Engineer: The target is bacterial 6,7-dimethyl-8-ribityllumazine synthase, an enzyme of riboflavin biosynthesis. The site is mostly helical, bordered by a strand and loops.

Target sequence: MAVYEGRLDAGGLRMAVVVARYNRPITAALLAGAQDALRRNGIGDENVDVVWVPGSFELPLTARRLAETGRYQAVIALGAVLKGATAHFEYVAGATTQGLMQAGLLSGVPVICGVLTCETLEQALDRTGLRAGDRGAEAALTAVEMASLFRQLPGRA

Starting nanobody: EVQLQASGGGLVQAGGSLRLSCAASGSGVRILISAWYRQSPGKERELVAKSLGDYTKYADSVKGRFTISNDAAKNTVDLQMNSLKPEDTAVYYCNALLPYLKGGQKTAAWVWGQGTQVTVSS

Here is the predicted structure of the unmutated complex.
């Protein structure tokens, strides 16, 4: 029986981070948390490419394009979708999440969803900063673990 | 390197007021998100107030007594503390998300100020 498990071991890893500009103070905070987590795990800024897109809807296509370059061991997608008075909120959040999952499945490269879907600005703001639950930091740690895991799997891509 | 400088602490009697100020040094960067935290001896650091644009959030223990505000022209975030109680005694820390450029790319970082002591006597 073989057991495979990713580690927080960043040797030789390059990451792409795709960030939605919409709700920028929140998404910039997510980026700061992600970068901090990557640095703490040995991935310096010279091994991280940051790509800004207009909104969360543009995250899946861009993440897939980056994953398909073969340059990155994981792609981290960061966004914030806040509930409005219309059904647009649920449609964008759902489409973004499914699109990011598809980007990973189609490329064979870990694509990590760091998209906040929150009802209020307060909820989104509480998921940023140097406290437990910073979604940007969590997404970065997940990316490191998944990239490490994929190096161990038989017949890696 | 960007730093935050906190000031305005001191000793005050219960019922009194203090105004804390936190200034970003080194450039004309704009504060994106700002916060004040406090830490009493033997306790963990806790959020006092947080601000994003016109949105503000306060800890239940300070609502109605404390007001966080930003001054974009001075690039400061202030905490007005009224009706102070002995329980408000703590070291107060400011925290801000600041944008900056690194290698021509836009990014941001959370920066902490030095603590400033607030002591409220009976």
């Amino acid at each position: 029986m073989a057991v495979y498990e990713g580690r927080l071991d960043a040797g030789g890893l390059r990451m792409a981070v795709v960030v939605a500009r919409y709700n920028r103070p929140i998404t910039a905070a997510l980026l700061a948390g992600a970068q901090d987590a990557l640095r703490r795990n040995g991935i310096g800024d010279e091994n991280v490419d940051v790509v800004w897109v207009p909104g969360s809807f543009e995250l899946p296509l861009t993440a897939r394009r980056l994953a398909e370059t073969g340059r990155y061991q994981a792609v981290i997608a960061l966004g914030a979708v806040l509930k409005g008075a219309t059904a647009h909120f649920e449609y964008v959040a759902g489409a973004t999440t499914q699109g990011l999952m598809q980007a990973g499945l189609l490329s064979g490269v870990p694509v990590i969803c760091g998209v906040l879907t929150c009802e209020t600005l307060e909820q989104a703001l509480d998921r940023t900063g140097l406290r437990a639950g910073d979604r940007g930091a969590e997404a970065a740690l997940t990316a490191v673990e998944m990239a490490s895991l994929f190096r161990q799997l038989p017949g890696r891509a | 390197e960007v730093q935050l400088q906190a000031s305005g602490g001191g000793l005050v009697q219960a019922g009194g007021s203090l105004r804390l100020s936190c200034a970003a040094s080194g450039s004309g960067v704009r504060i994106l998100i700002s916060a004040w935290y406090r830490q009493s001896p033997g306790k963990e650091r806790e959020l006092v107030a947080k601000s994003l644009g016109d949105y503000t959030k306060y800890a239940d223990s300070v609502k109605g007594r404390f007001t966080i505000s930003n001054d974009a022209a001075k690039n400061t975030v202030d905490l007005q503390m009224n009706s102070l109680k002995p329980e408000d005694t703590a070291v107060y820390y400011c925290n801000a998300l600041l944008p900056y450029l690194k290698g021509g790319q836009k990014t941001a970082a959370w920066v902490w100020g030095q603590g400033t002591q607030v002591t409220v006597s009976s």

How are the designs compared?

Analyst: All structures and effects are computed, not measured, with each outcome resting on a score for the predicted interface. Each design is made from the current lead and compared with it. Numbering is sequential along each chain, and substitutions are always in the binder.

Engineer: Take I33→M, Y55→M and Q105→D. In CDR1, I33 rests on target P25 and L125. In CDR2, Y55 lies against target L121, E122 and L125, hydrogen-bonding to E122. In CDR3, Q105 grazes target V50.

Analyst: These are predicted to impair binding severely. No reliable pose emerges, so contacts cannot show which substitution is responsible.

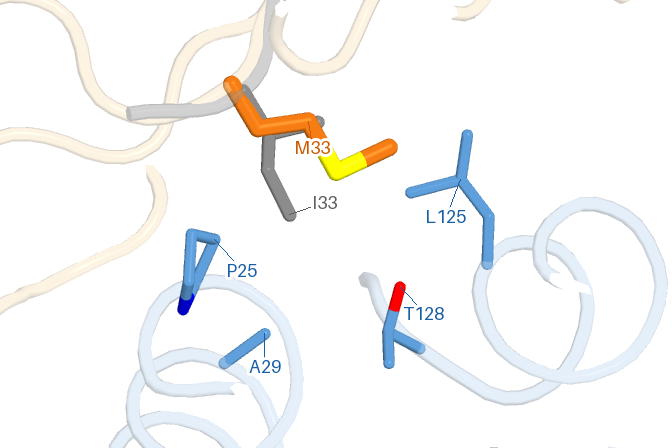
I33→M overlaid on the earlier pose near target P25, A29, L125 and T128, with the old side chain gray, the new one orange and target residues blue. In every panel, a dashed line is a polar contact in that particular model; the description keeps to bonds found in a majority of the models.

Engineer: What about L32→M, L52→V and T107→D? CDR1's L32 brushes target R24, P25 and A28, CDR2's L52 sits against target P25, I26, L121 and L125, and CDR3's T107 hydrogen-bonds to target Q35.

Analyst: The predicted effect is strongly negative. The binder's placement becomes uncertain, leaving the cause open.

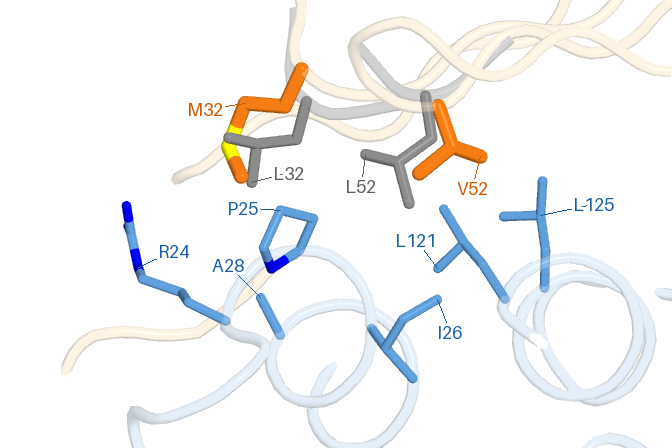
L52→V and L32→M overlaid on the earlier pose, near target P25, I26, L121 and L125.

Engineer: And I33→K, L97→G and A109→S? I33 contacts target P25 and L125. In CDR3, L97 covers target A28 and A29, and A109 skims target A32.

Analyst: This design is far inferior by the score and has no dependable pose. Putting charge against nonpolar residues and deleting a leucine side chain could both be costly.

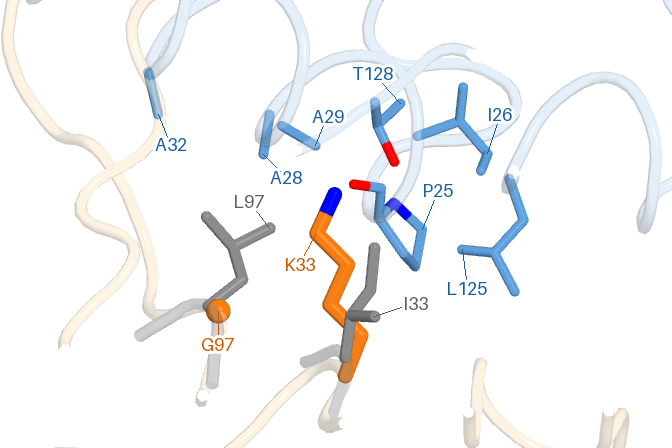
I33→K and L97→G overlaid on the earlier pose, near target P25, A28, A29 and L125.

Engineer: How do Y100→W and Q105→M fare? These CDR3 residues lightly touch target R39 and V50, respectively.

Analyst: The pair is predicted to destabilize the complex. The pose is unresolved, and those light contacts do not explain why. The starting nanobody remains the current lead.

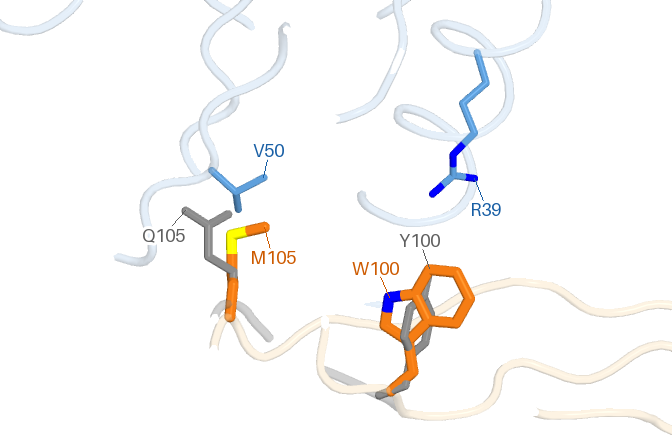
Y100→W and Q105→M with target R39 and V50.

Engineer: Consider S34→M, P99→E and K106→E. CDR1's S34 has no steady target contact. In CDR3, P99 grazes target R24, and the backbone of K106 hydrogen-bonds to target W52.

Analyst: Together they are predicted to improve binding, and this becomes the current lead. E99 forms a salt bridge with target R24, which E106 also brushes, while M34 makes no steady contact. Binder W110 gains a hydrogen bond to the backbone of target A29, and binder T107 loses its bond to target Q35. Acidic side chains plausibly suit the arginine's positive charge, though no substitution is isolated.

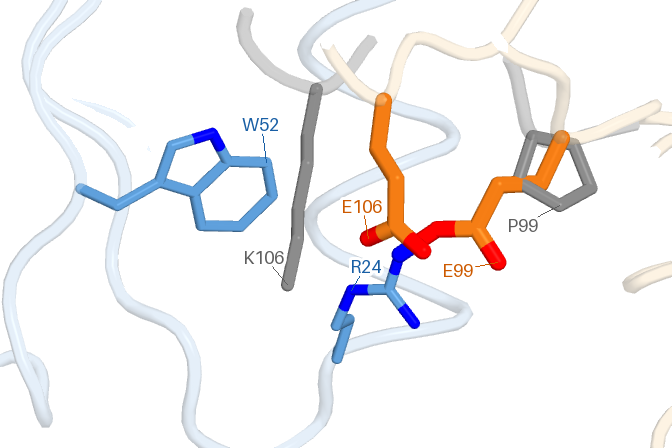
K106→E and P99→E with target R24 and W52.

Engineer: What of Y55→W, L97→G and A109→R? Y55 lies on target L121, E122 and L125, L97 covers target A28 and A29, and A109 skims target A32.

Analyst: They are predicted to be very damaging, with no trustworthy pose. As before, glycine may leave the two target alanines uncovered, but the other substitutions could contribute.

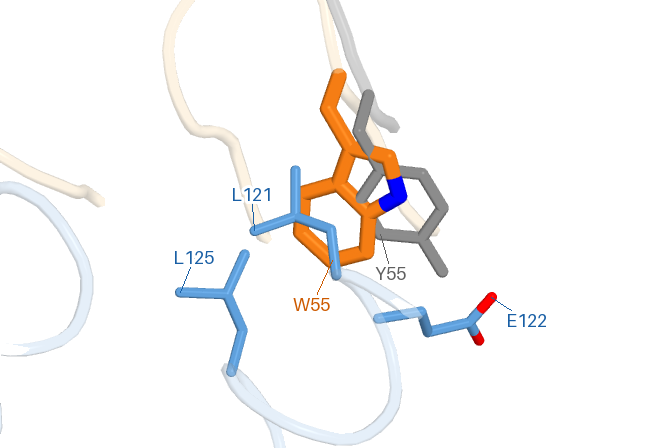
Y55→W with target L121, E122 and L125.

Engineer: Now take L97→V, A109→F and W110→Q, all in CDR3. L97 and A109 have those same contacts. W110 spreads over target A29, A32, T128, G129 and L130, hydrogen-bonding to the A29 backbone.

Analyst: The predicted effect is negative. V97 keeps only target A29, Q110 keeps only target L130, and F109 still just skims target A32. Binder E106 and A108 gain contacts, but the lost nonpolar coverage probably outweighs them.

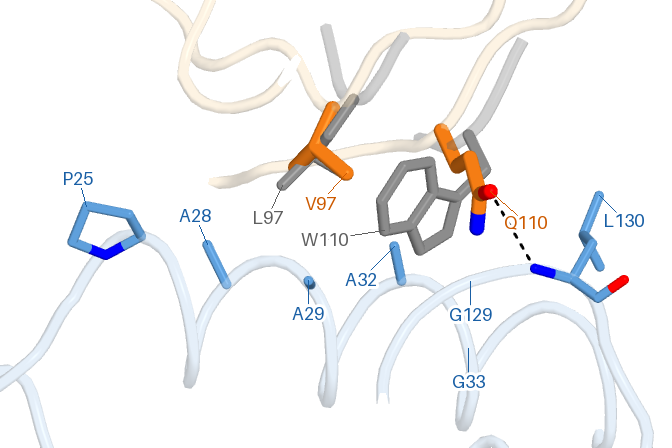
W110→Q and L97→V with target A28, A29, A32, G129 and L130.

Engineer: What happens with L32→D and L52→V? L32 grazes target A28, and L52 sits against target P25, I26, L121 and L125.

Analyst: The pair is predicted to stabilize the complex greatly, and both enter the current lead. D32 settles on target P25, and V52 retains target P25 and L125. Binder I33 shifts from target L125 to P25, and binder E99 presses against target R24. Binder K50 loses its hold on target L125 and nears the like-charged target R131. The binder may be reseating toward target R24 and P25, although the contacts hardly explain so large a gain. L52→V also appears in an earlier losing design, so its partners matter.

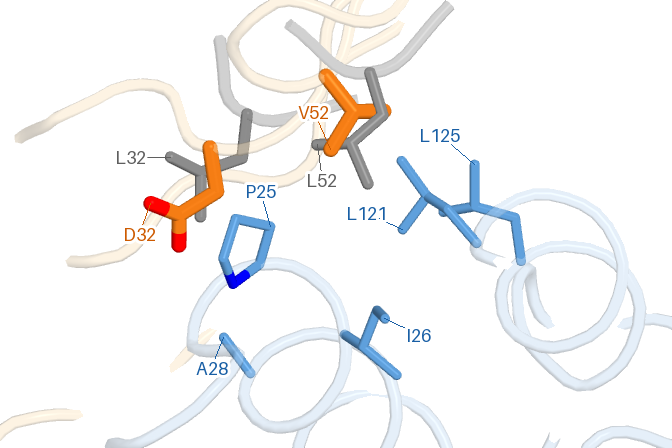
L52→V and L32→D with target P25, I26, A28, L121 and L125.

Engineer: And D32→V, I33→V and L97→V? D32 and I33 both rest on target P25, and L97 on target A28 and A29.

Analyst: By the score, this design is far inferior. V32 only brushes target P25 and A28, while V33 and V97 keep their partners. Binder K50 and W110 gain contacts without rescuing it. Losing the aspartate may matter, as may shortening two nonpolar side chains.

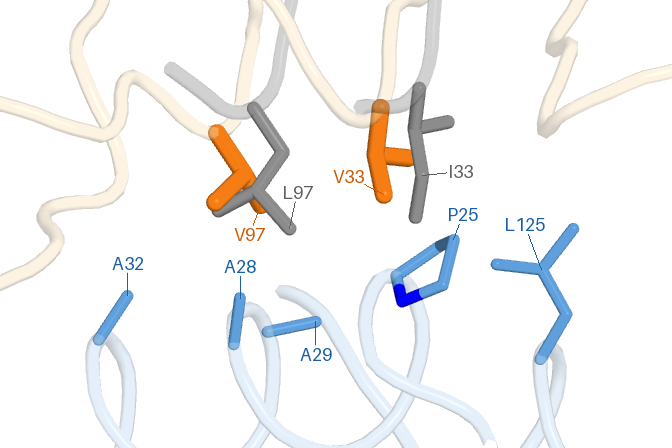
L97→V and I33→V with target P25, A28, A29, A32 and L125.

Engineer: How about Y55→L and A108→V? Y55 lies on target L121 and L125 and hydrogen-bonds to target E122. CDR3's A108 meets target A28.

Analyst: These are predicted to impair binding. L55 touches target L121 and E122 but loses L125 and the hydrogen bond, while V108 reaches target A28, L31 and A32. Among other shifts, binder K57 gains a salt bridge to target D126, and binder K102 loses one to target D45. Leucine may cover this helix less well than a broad aromatic ring.

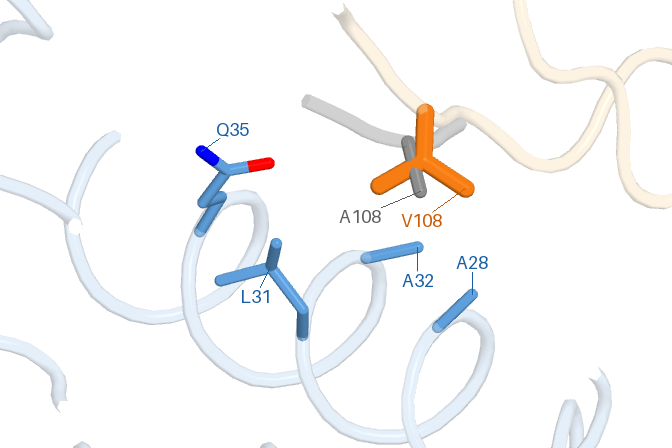
A108→V with target A28, L31, A32 and Q35.

Engineer: Consider L97→V and E99→P. L97 covers target A28 and A29, while E99 leans on target R24 and A28 and forms a salt bridge with the arginine.

Analyst: The combination is predicted to be damaging. V97 keeps both alanines, but P99 only grazes target R24. Binder I33 and K50 return to target L125. The missing salt bridge is a likely cause, though the smaller valine may share the blame.

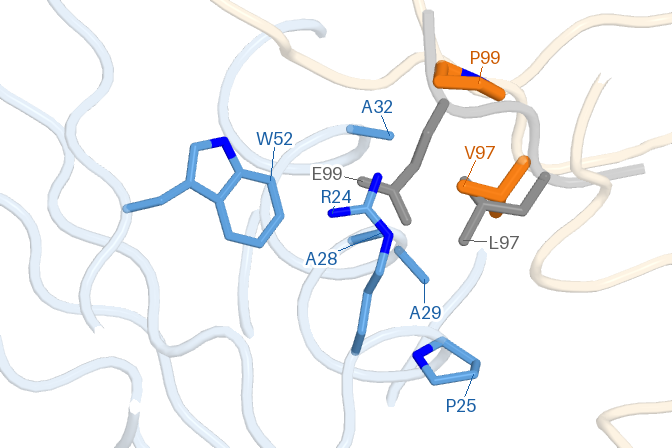
L97→V and E99→P with target R24, P25, A28 and A29.

Engineer: What about Y55→K, L97→I and A108→W? Y55 contacts target L121, E122 and L125. L97 and A108 share target A28, with L97 also on target A29.

Analyst: They are predicted to destabilize the complex sharply, and no credible pose remains. Tryptophan may be too bulky where alanine sits close to the helix, but that is only an inference.

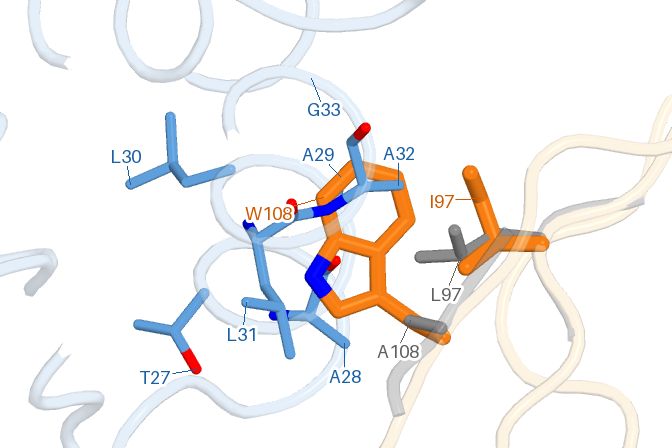
A108→W and L97→I overlaid on the earlier pose, near target A28, A29, L31 and A32.

Engineer: Take G53→D, Y55→W and G103→R. Neither glycine, in CDR2 and CDR3 respectively, has a steady target contact. Y55 lies on target L121 and L125 and hydrogen-bonds to target E122.

Analyst: The set is predicted to be advantageous, and all three join the current lead. W55 lies across target L121, E122 and L125 without the hydrogen bond. D53 brushes target P25, and R103 has no steady partner. The larger ring may cover the helix better, which would suggest that the earlier W55 design suffers from its other substitutions.

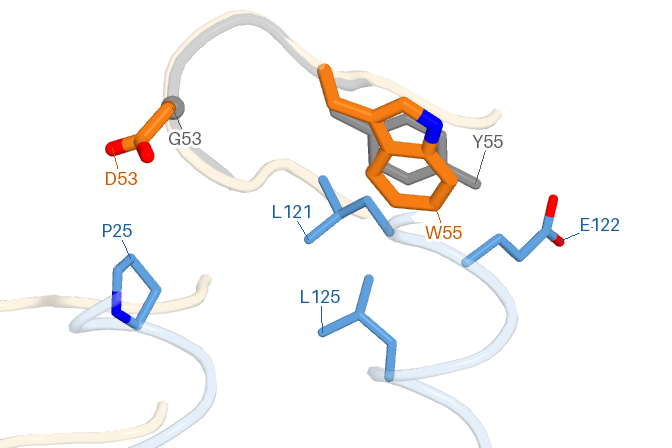
Y55→W and G53→D with target P25, L121, E122 and L125.

Engineer: How do W55→Y, K102→R and E106→K fare? W55 has those contacts. CDR3's K102 forms a salt bridge with target D45 near target R39, and E106 hydrogen-bonds to target W52.

Analyst: The design is inferior by the score. Y55 regains its hydrogen bond to target E122, R102 keeps the salt bridge, and binder Q105 bonds to the backbone of target V50. K106 rests on target W52 and bonds to it through the backbone, but brings positive charge near target R24. That repulsion, the smaller ring or both may be responsible.

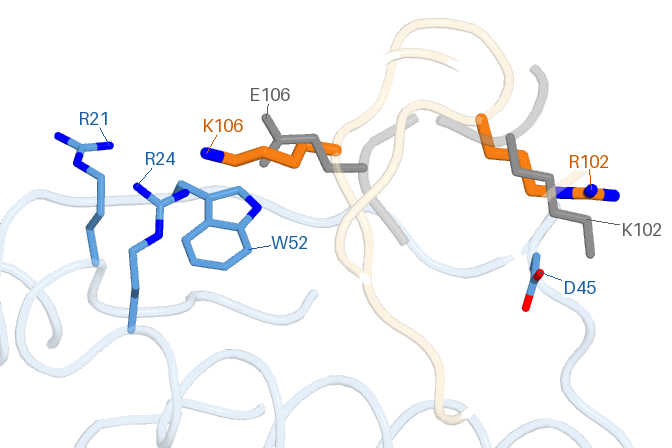
E106→K and K102→R with target R21, R24, D45 and W52.

Engineer: And R30→I, D32→N and L97→Y? CDR1's R30 lies against target R24 despite their like charges, D32 rests on target P25, and L97 covers target A28 and A29.

Analyst: A large negative effect is predicted, and the binder has no reliable placement. Tyrosine may crowd the alanines, or the CDR1 substitutions may remove useful contacts.

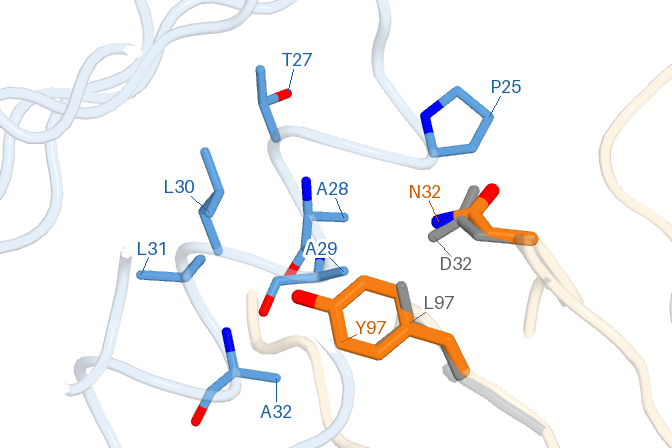
L97→Y and D32→N overlaid on the earlier pose, near target P25, A28, A29 and A32.

Engineer: Which design is best overall?

Analyst: It is the one carrying L32→D, S34→M, L52→V, G53→D, Y55→W, P99→E, G103→R and K106→E. It is far superior to the start by the score, and its interface is confidently predicted.

Final sequence: EVQLQASGGGLVQAGGSLRLSCAASGSGVRIDIMAWYRQSPGKERELVAKSVDDWTKYADSVKGRFTISNDAAKNTVDLQMNSLKPEDTAVYYCNALLEYLKRGQETAAWVWGQGTQVTVSS

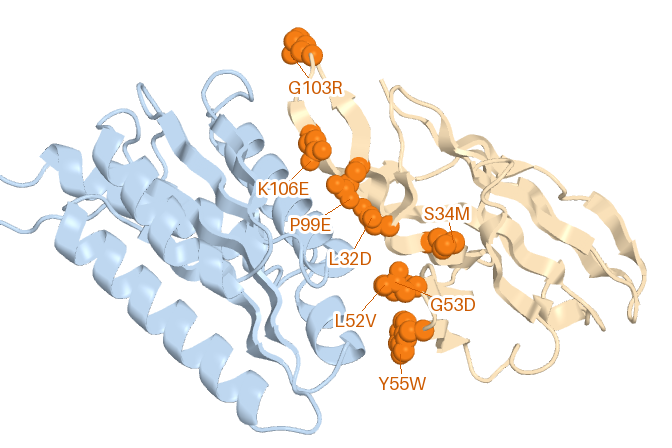
The whole final complex, with the target pale blue, the binder pale orange and side chains that differ from the start as orange spheres.

Engineer: What does this target want from a binder?

Analyst: Substitutions always come in groups here, so preferences at single positions are inferred. The predictions favor nonpolar coverage of the helices: binder I33 on target P25, binder V52 and W55 on target L121 and L125, binder L97 on target A28 and A29, and binder W110 spanning target A29, G129 and L130. They also favor acidic side chains around target R24 and P25, namely binder D32, the salt-bridging E99 and E106, which bonds to target W52. Binder K57 and K102 add salt bridges to target E122 and D45, and a small alanine suits binder position 108.

The predictions argue against replacing binder L97 or I33, since every design that does so loses ground. They also disfavor a nonaromatic residue at binder position 55, bulk at 108, glutamine at 110 and giving up the acids at 32, 99 or 106.